# A nanobody against the aromatic face of a cold shock domain

Exposed aromatic rings offer a binder something to bury, but when lysines and acidic side chains lie among them, it must cover the rings without leaving charges stranded away from water. That is the problem posed by this site on a cold shock domain-containing protein from Cryomorphaceae. Every structure and outcome here comes from prediction, and no binding has been measured.

Target sequence: MSADKELRKGKVKFYIDEKLFGFLNDLETDREIYIPVAGLIDEIRKNDIVSYREVDGTNGPEAIDVKITKL

Starting nanobody (VHH): QVQLQESGGGLVQPGGSLRLSCAASGDVSTIEIVGWYRQSPGKQRELVATITDRGTTFHVYSVKGRFTISRENAKNAWYLQMNSLKPEDTGVYYCHALEDDETESWGQGTQVTVSS

Numbering is sequential along each chain and follows no antibody scheme. Replacements are always in the binder, and each variant is built from and compared with the incumbent, the best design so far.

## 1. E32D/F58D

With E32D in CDR1 and F58D in CDR2, the modelled interface deteriorates sharply. In the incumbent, binder E32 forms a salt bridge with target K46, and binder F58 rests against target Y34 and N59. The variant has no reliable placement. Shortening the acid and exchanging a ring for a charge are both plausible causes.

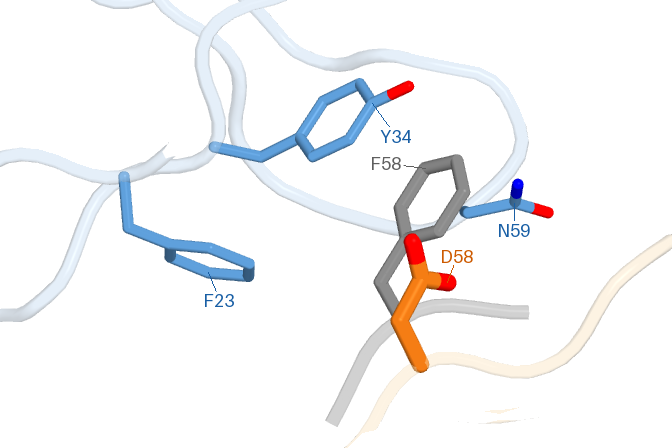
F58D beside target F23, Y34 and N59, with the old side chain gray, the new one orange and target residues blue. In every panel, a dashed line is a polar contact in that particular model; only those that persist from model to model count as bonds in the text.

## 2. I33E/R54D

This CDR1 and CDR2 pair ranks far lower. Binder I33 normally lies against target F14 and F23, while R54 pairs with the charge of target D30 and hydrogen bonds to its backbone. No trustworthy pose emerges, perhaps because one new acid would face aromatic rings and the other a like charge.

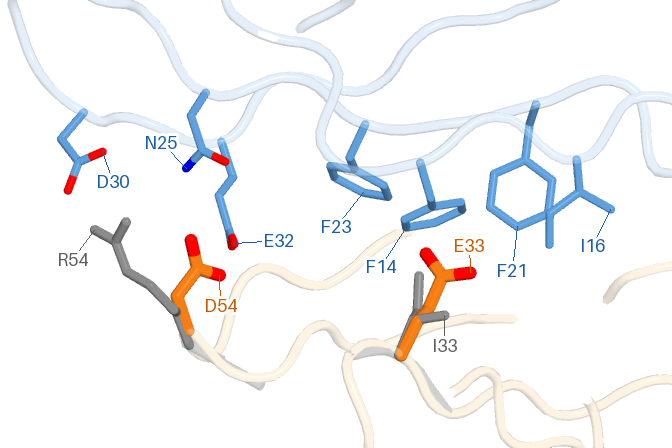
I33E/R54D laid onto the incumbent's pose, near target F14, F23, D30 and E32.

## 3. L98Y

L98Y, in CDR3, is predicted to be damaging. Tyrosine touches target F14 and I16 just as leucine does, so the contacts do not explain the loss. A rigid ring with a polar tip may fit this hydrophobic patch less well.

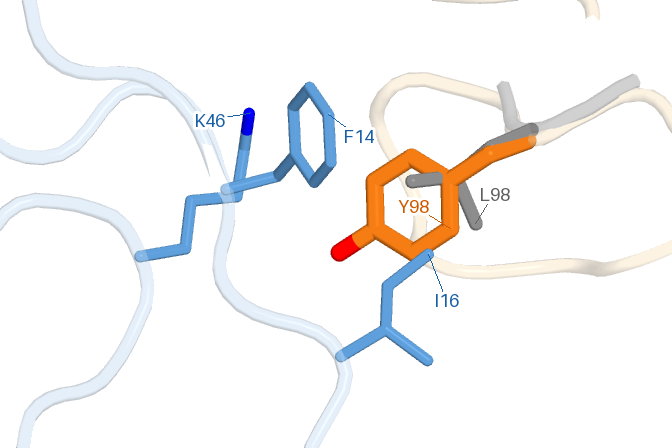
L98Y with target F14, I16 and K46.

## 4. T50E/L98F

Combining T50E in CDR2 with L98F ranks much lower. Binder position 50 still meets target F21, and position 98 still meets F14 and I16, but framework L47 loses its hold on F21. A carboxylate against that ring is probably costly, though the phenylalanine may share the blame.

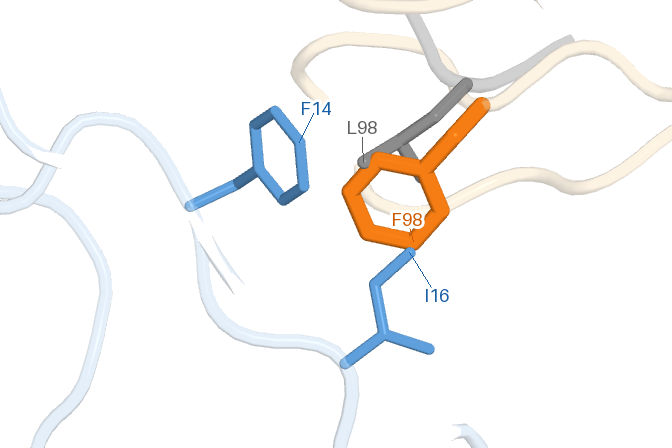
L98F beside target F14 and I16.

## 5. I33F/D53Q

The modelled interface deteriorates greatly with I33F and the CDR2 replacement D53Q. Binder F33 keeps target F14 but loses F23. Binder D53 forms a salt bridge with target K13, despite lying near acidic target E32, whereas glutamine finds no lasting partner. In the framework, Y61 loses its backbone hydrogen bond to target N59 and K64 gains one to the backbone of target T58, suggesting a shifted fit.

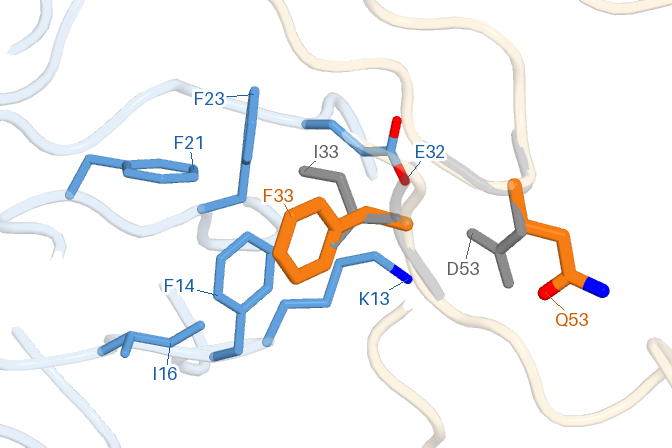
I33F/D53Q with target K13, F14, F23 and E32.

## 6. D53Q/L98Y

D53Q/L98Y is predicted to be severely damaging. Binder Y98 again lies on target F14 and I16, and Q53 gives up the salt bridge to target K13. Since L98Y alone does less harm, that charge pair appears to be worth keeping.

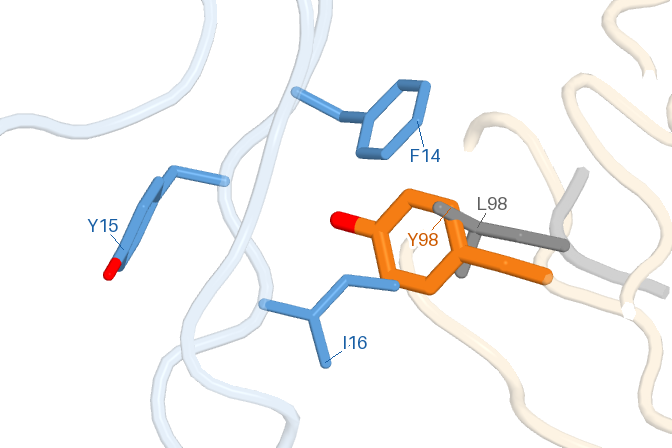
L98Y near target F14, Y15 and I16.

## 7. F58M/H96I

F58M together with H96I in CDR3 ranks lower. Methionine preserves the packing against target Y34 and N59. Isoleucine only grazes target K19, on which the histidine rests, and framework R45 comes near that lysine's like charge. The trouble may lie around K19, but neither replacement is tested alone.

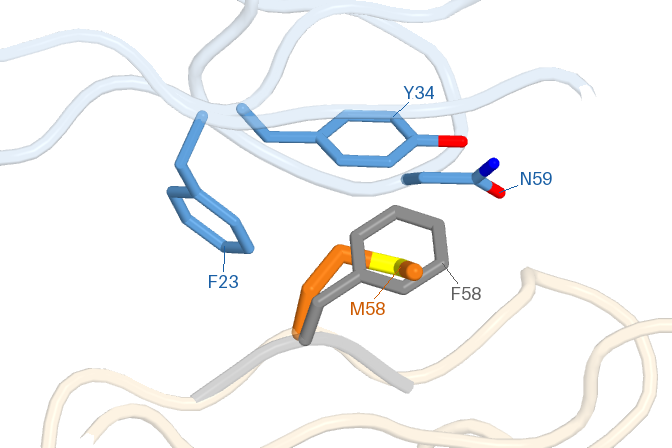
F58M among target F23, Y34 and N59.

## 8. F58L/D100F

With F58L and the CDR3 replacement D100F, the modelled interface improves. Binder L58 keeps target Y34 while letting go of N59, and F100, like the aspartate, merely brushes target K46. The visible gains are at target K13, where binder E32 adds packing and a salt bridge and binder T52 adds packing. This suggests a subtle reseating, which cannot be credited to either replacement alone. Both are carried forward in the new incumbent.

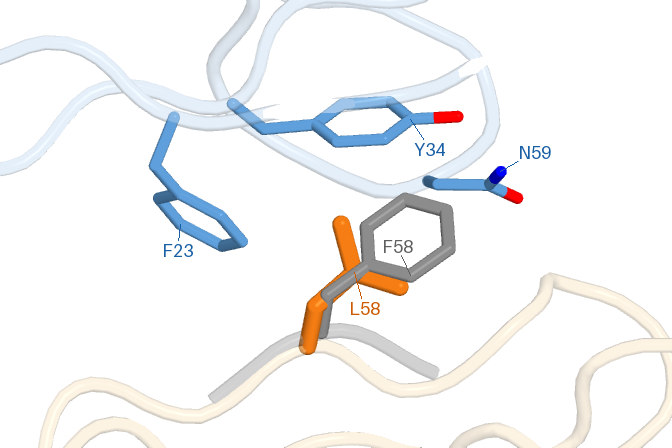
F58L with target F23, Y34 and N59.

## 9. I33V/D53Q

I33V/D53Q ranks below the new incumbent. Valine reaches target F14 but not F23. Target K13 loses both its salt bridge to binder position 53 and its packing with binder T52. Given the suspicion already on D53Q, this says little about valine itself.

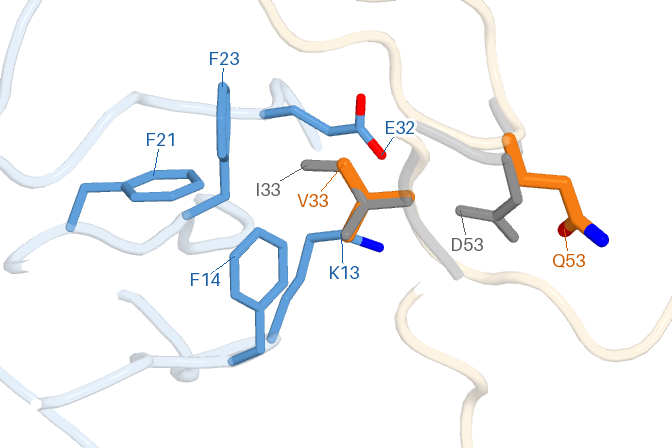
I33V/D53Q near target K13, F14, F23 and E32.

## 10. R54G/T56I

These CDR2 replacements are predicted to be highly damaging. Glycine cannot reproduce the arginine's bonds to target D30, and isoleucine lacks the hydroxyl with which binder T56 hydrogen bonds to target E32. The prediction settles on no dependable pose, consistent with this acidic edge needing polar partners.

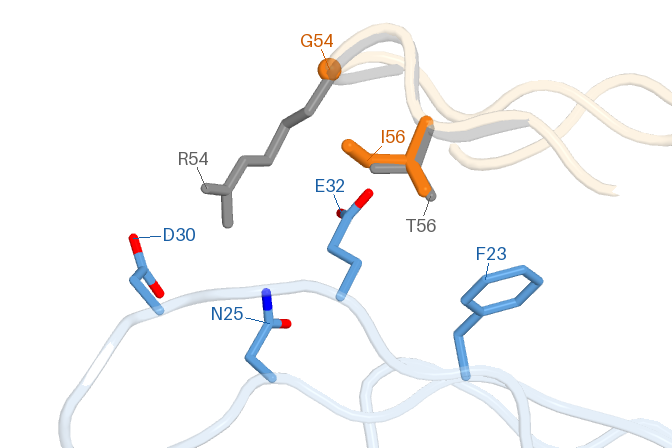
R54G/T56I superimposed on the incumbent's pose, with target F23, N25, D30 and E32.

## 11. T50F/T56S

Replacing these two CDR2 threonines, T50F/T56S, ranks far lower. The binder cannot be placed with confidence, so explanations are tentative. Phenylalanine may crowd target F21, where T50 sits. Serine could still hydrogen bond to target E32 but lacks threonine's methyl group for packing.

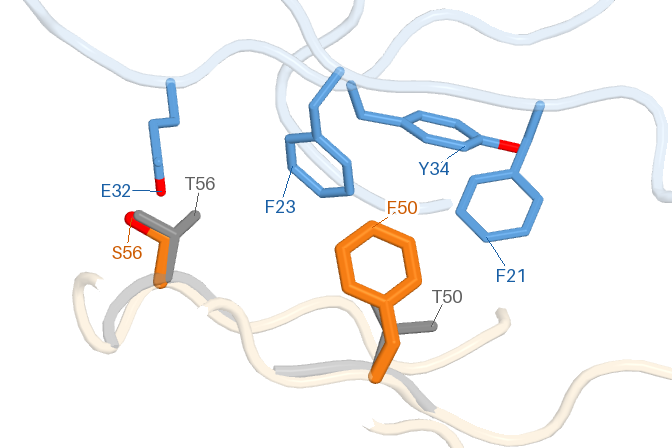
T50F/T56S laid onto the incumbent's pose, beside target F21, F23, E32 and Y34.

## 12. R54Y

The modelled interface deteriorates with R54Y. Tyrosine hydrogen bonds to target D30 and lies against both D30 and E32, but cannot form the arginine's salt bridge. A neutral donor seems an incomplete substitute for positive charge between these acids.

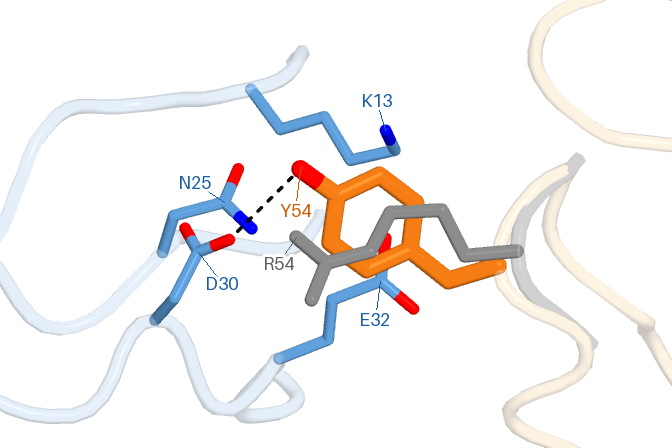
R54Y with target K13, N25, D30 and E32.

## 13. L58T/F100K

L58T/F100K is predicted to do substantial damage. Binder T58 still meets target Y34, and K100 stays on the fringe of target K46. However, target K13 loses its salt bridge with binder E32 and its packing with T52. Changing the same two positions as in variant 8 thus undoes much of the gain at K13, again without separating their roles.

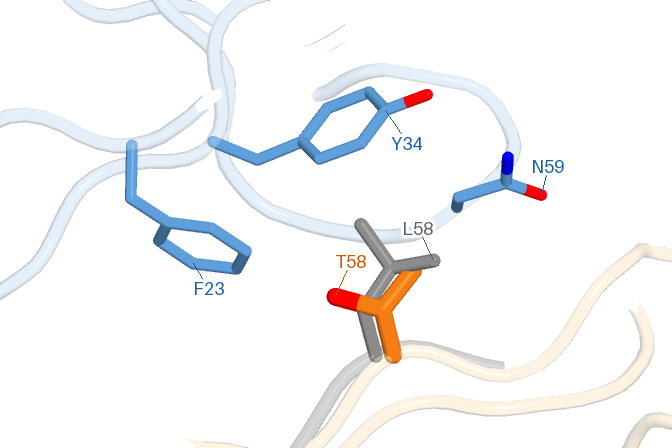
L58T beside target F23, Y34 and N59.

## 14. I33A

I33A is predicted to be advantageous. Alanine keeps target F14 and gives up F23, which binder T50 now touches. Removing bulk may let CDR2 settle closer to the aromatic face. Phenylalanine and valine also lose F23, but without this gain at T50, and both come with D53Q. The alanine is carried forward in the new incumbent.

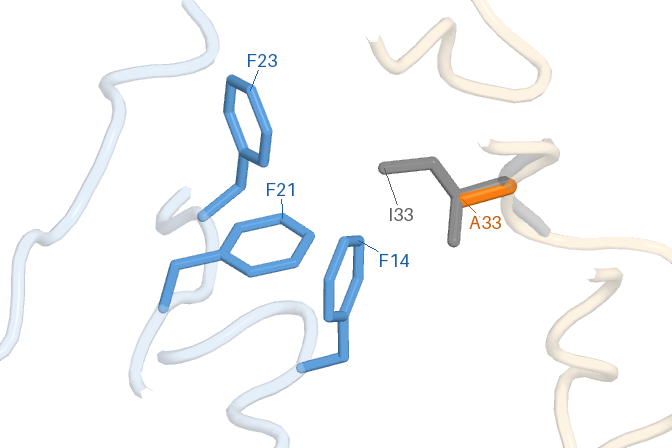
I33A with target F14, F21 and F23.

## 15. T56N/L98V

This pair ranks much lower. In the incumbent, binder T56 now contacts target F23 as well as E32. Asparagine keeps the hydrogen bond to E32 but loses the ring, and the shorter V98 holds target F14 without reaching I16. Binder R54 gains a salt bridge to target E32 yet approaches the like charge of K13, which no longer packs with binder T52.

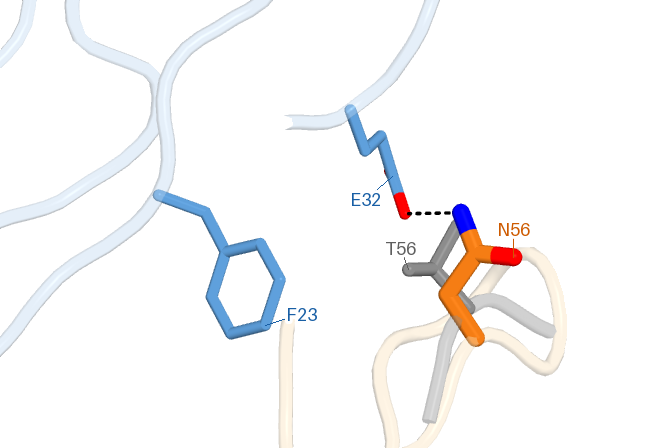
T56N beside target F23 and E32.

## 16. T56N

On its own, T56N is predicted to be damaging, though less so than the pair. The hydrogen bond to target E32 survives and binder R54 again gains a salt bridge there, but the contact with target F23 disappears. Threonine's methyl group probably matters alongside its hydroxyl. The comparison also implies that L98V carries its own cost in variant 15.

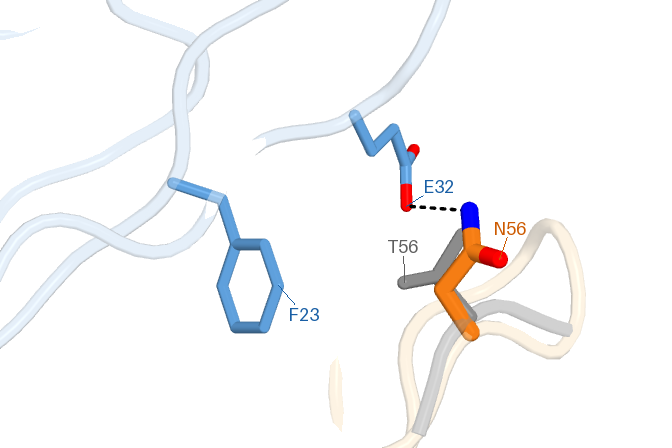
T56N with target F23 and E32.

## 17. L58G

L58G makes the modelled interface deteriorate steeply. The incumbent's leucine now rests on target Y34 and N59, while glycine makes only glancing contact with F23 and Y34. Binder Y61 loses its backbone hydrogen bond to target N59, and binder R54 pairs with target E32 but nears K13. A gap and a more flexible backbone probably unsettle the surrounding interface.

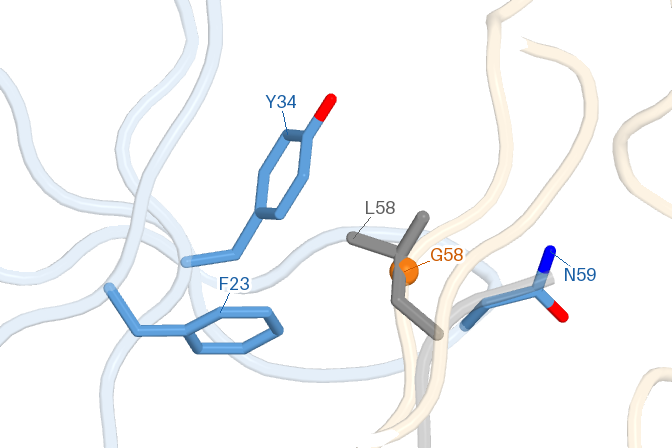
L58G among target F23, Y34 and N59.

## What this target asks of a binder

The best design is variant 14, which carries I33A/F58L/D100F. It ranks far above the start and has a confidently predicted interface.

Final sequence: QVQLQESGGGLVQPGGSLRLSCAASGDVSTIEAVGWYRQSPGKQRELVATITDRGTTLHVYSVKGRFTISRENAKNAWYLQMNSLKPEDTGVYYCHALEFDETESWGQGTQVTVSS

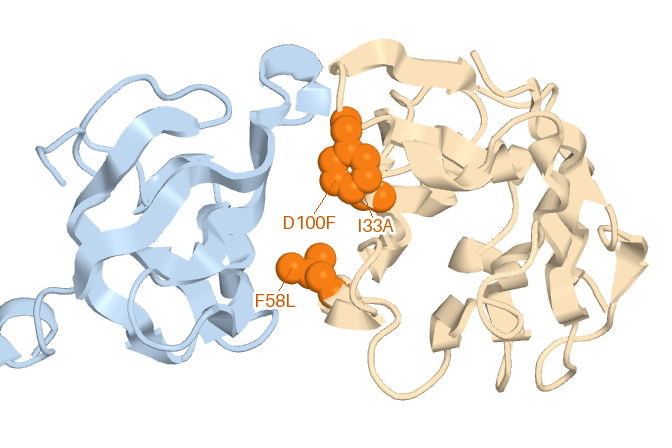
The final complex, with the target pale blue, the binder pale orange and side chains that differ from the start as orange spheres.

On the aromatic face, the predictions favor modest side chains: binder A33 on target F14, T50 on F21 and F23, L98 on F14 and I16, and L58 on Y34 and N59. Binder F100 accompanies L58, but its own contribution is unresolved.

Around that face, they favor complementary polar groups. Binder E32 pairs with target K13 and K46, D53 with K13, and R54 with D30. Binder T52 and T56 each hydrogen bond to target E32 while touching F23. The framework also contributes, although its contacts are not tested directly: L47 meets target F21, Y37 and W106 meet K19, and Y61 meets T58 and N59.

The predictions argue against removing the charge at binder position 53 or 54, putting tyrosine or valine at 98, using asparagine at 56, or stripping the side chain from 58. Acids aimed at the rings and added bulk at 33 or 50 also look unfavorable, although that evidence comes only from paired replacements.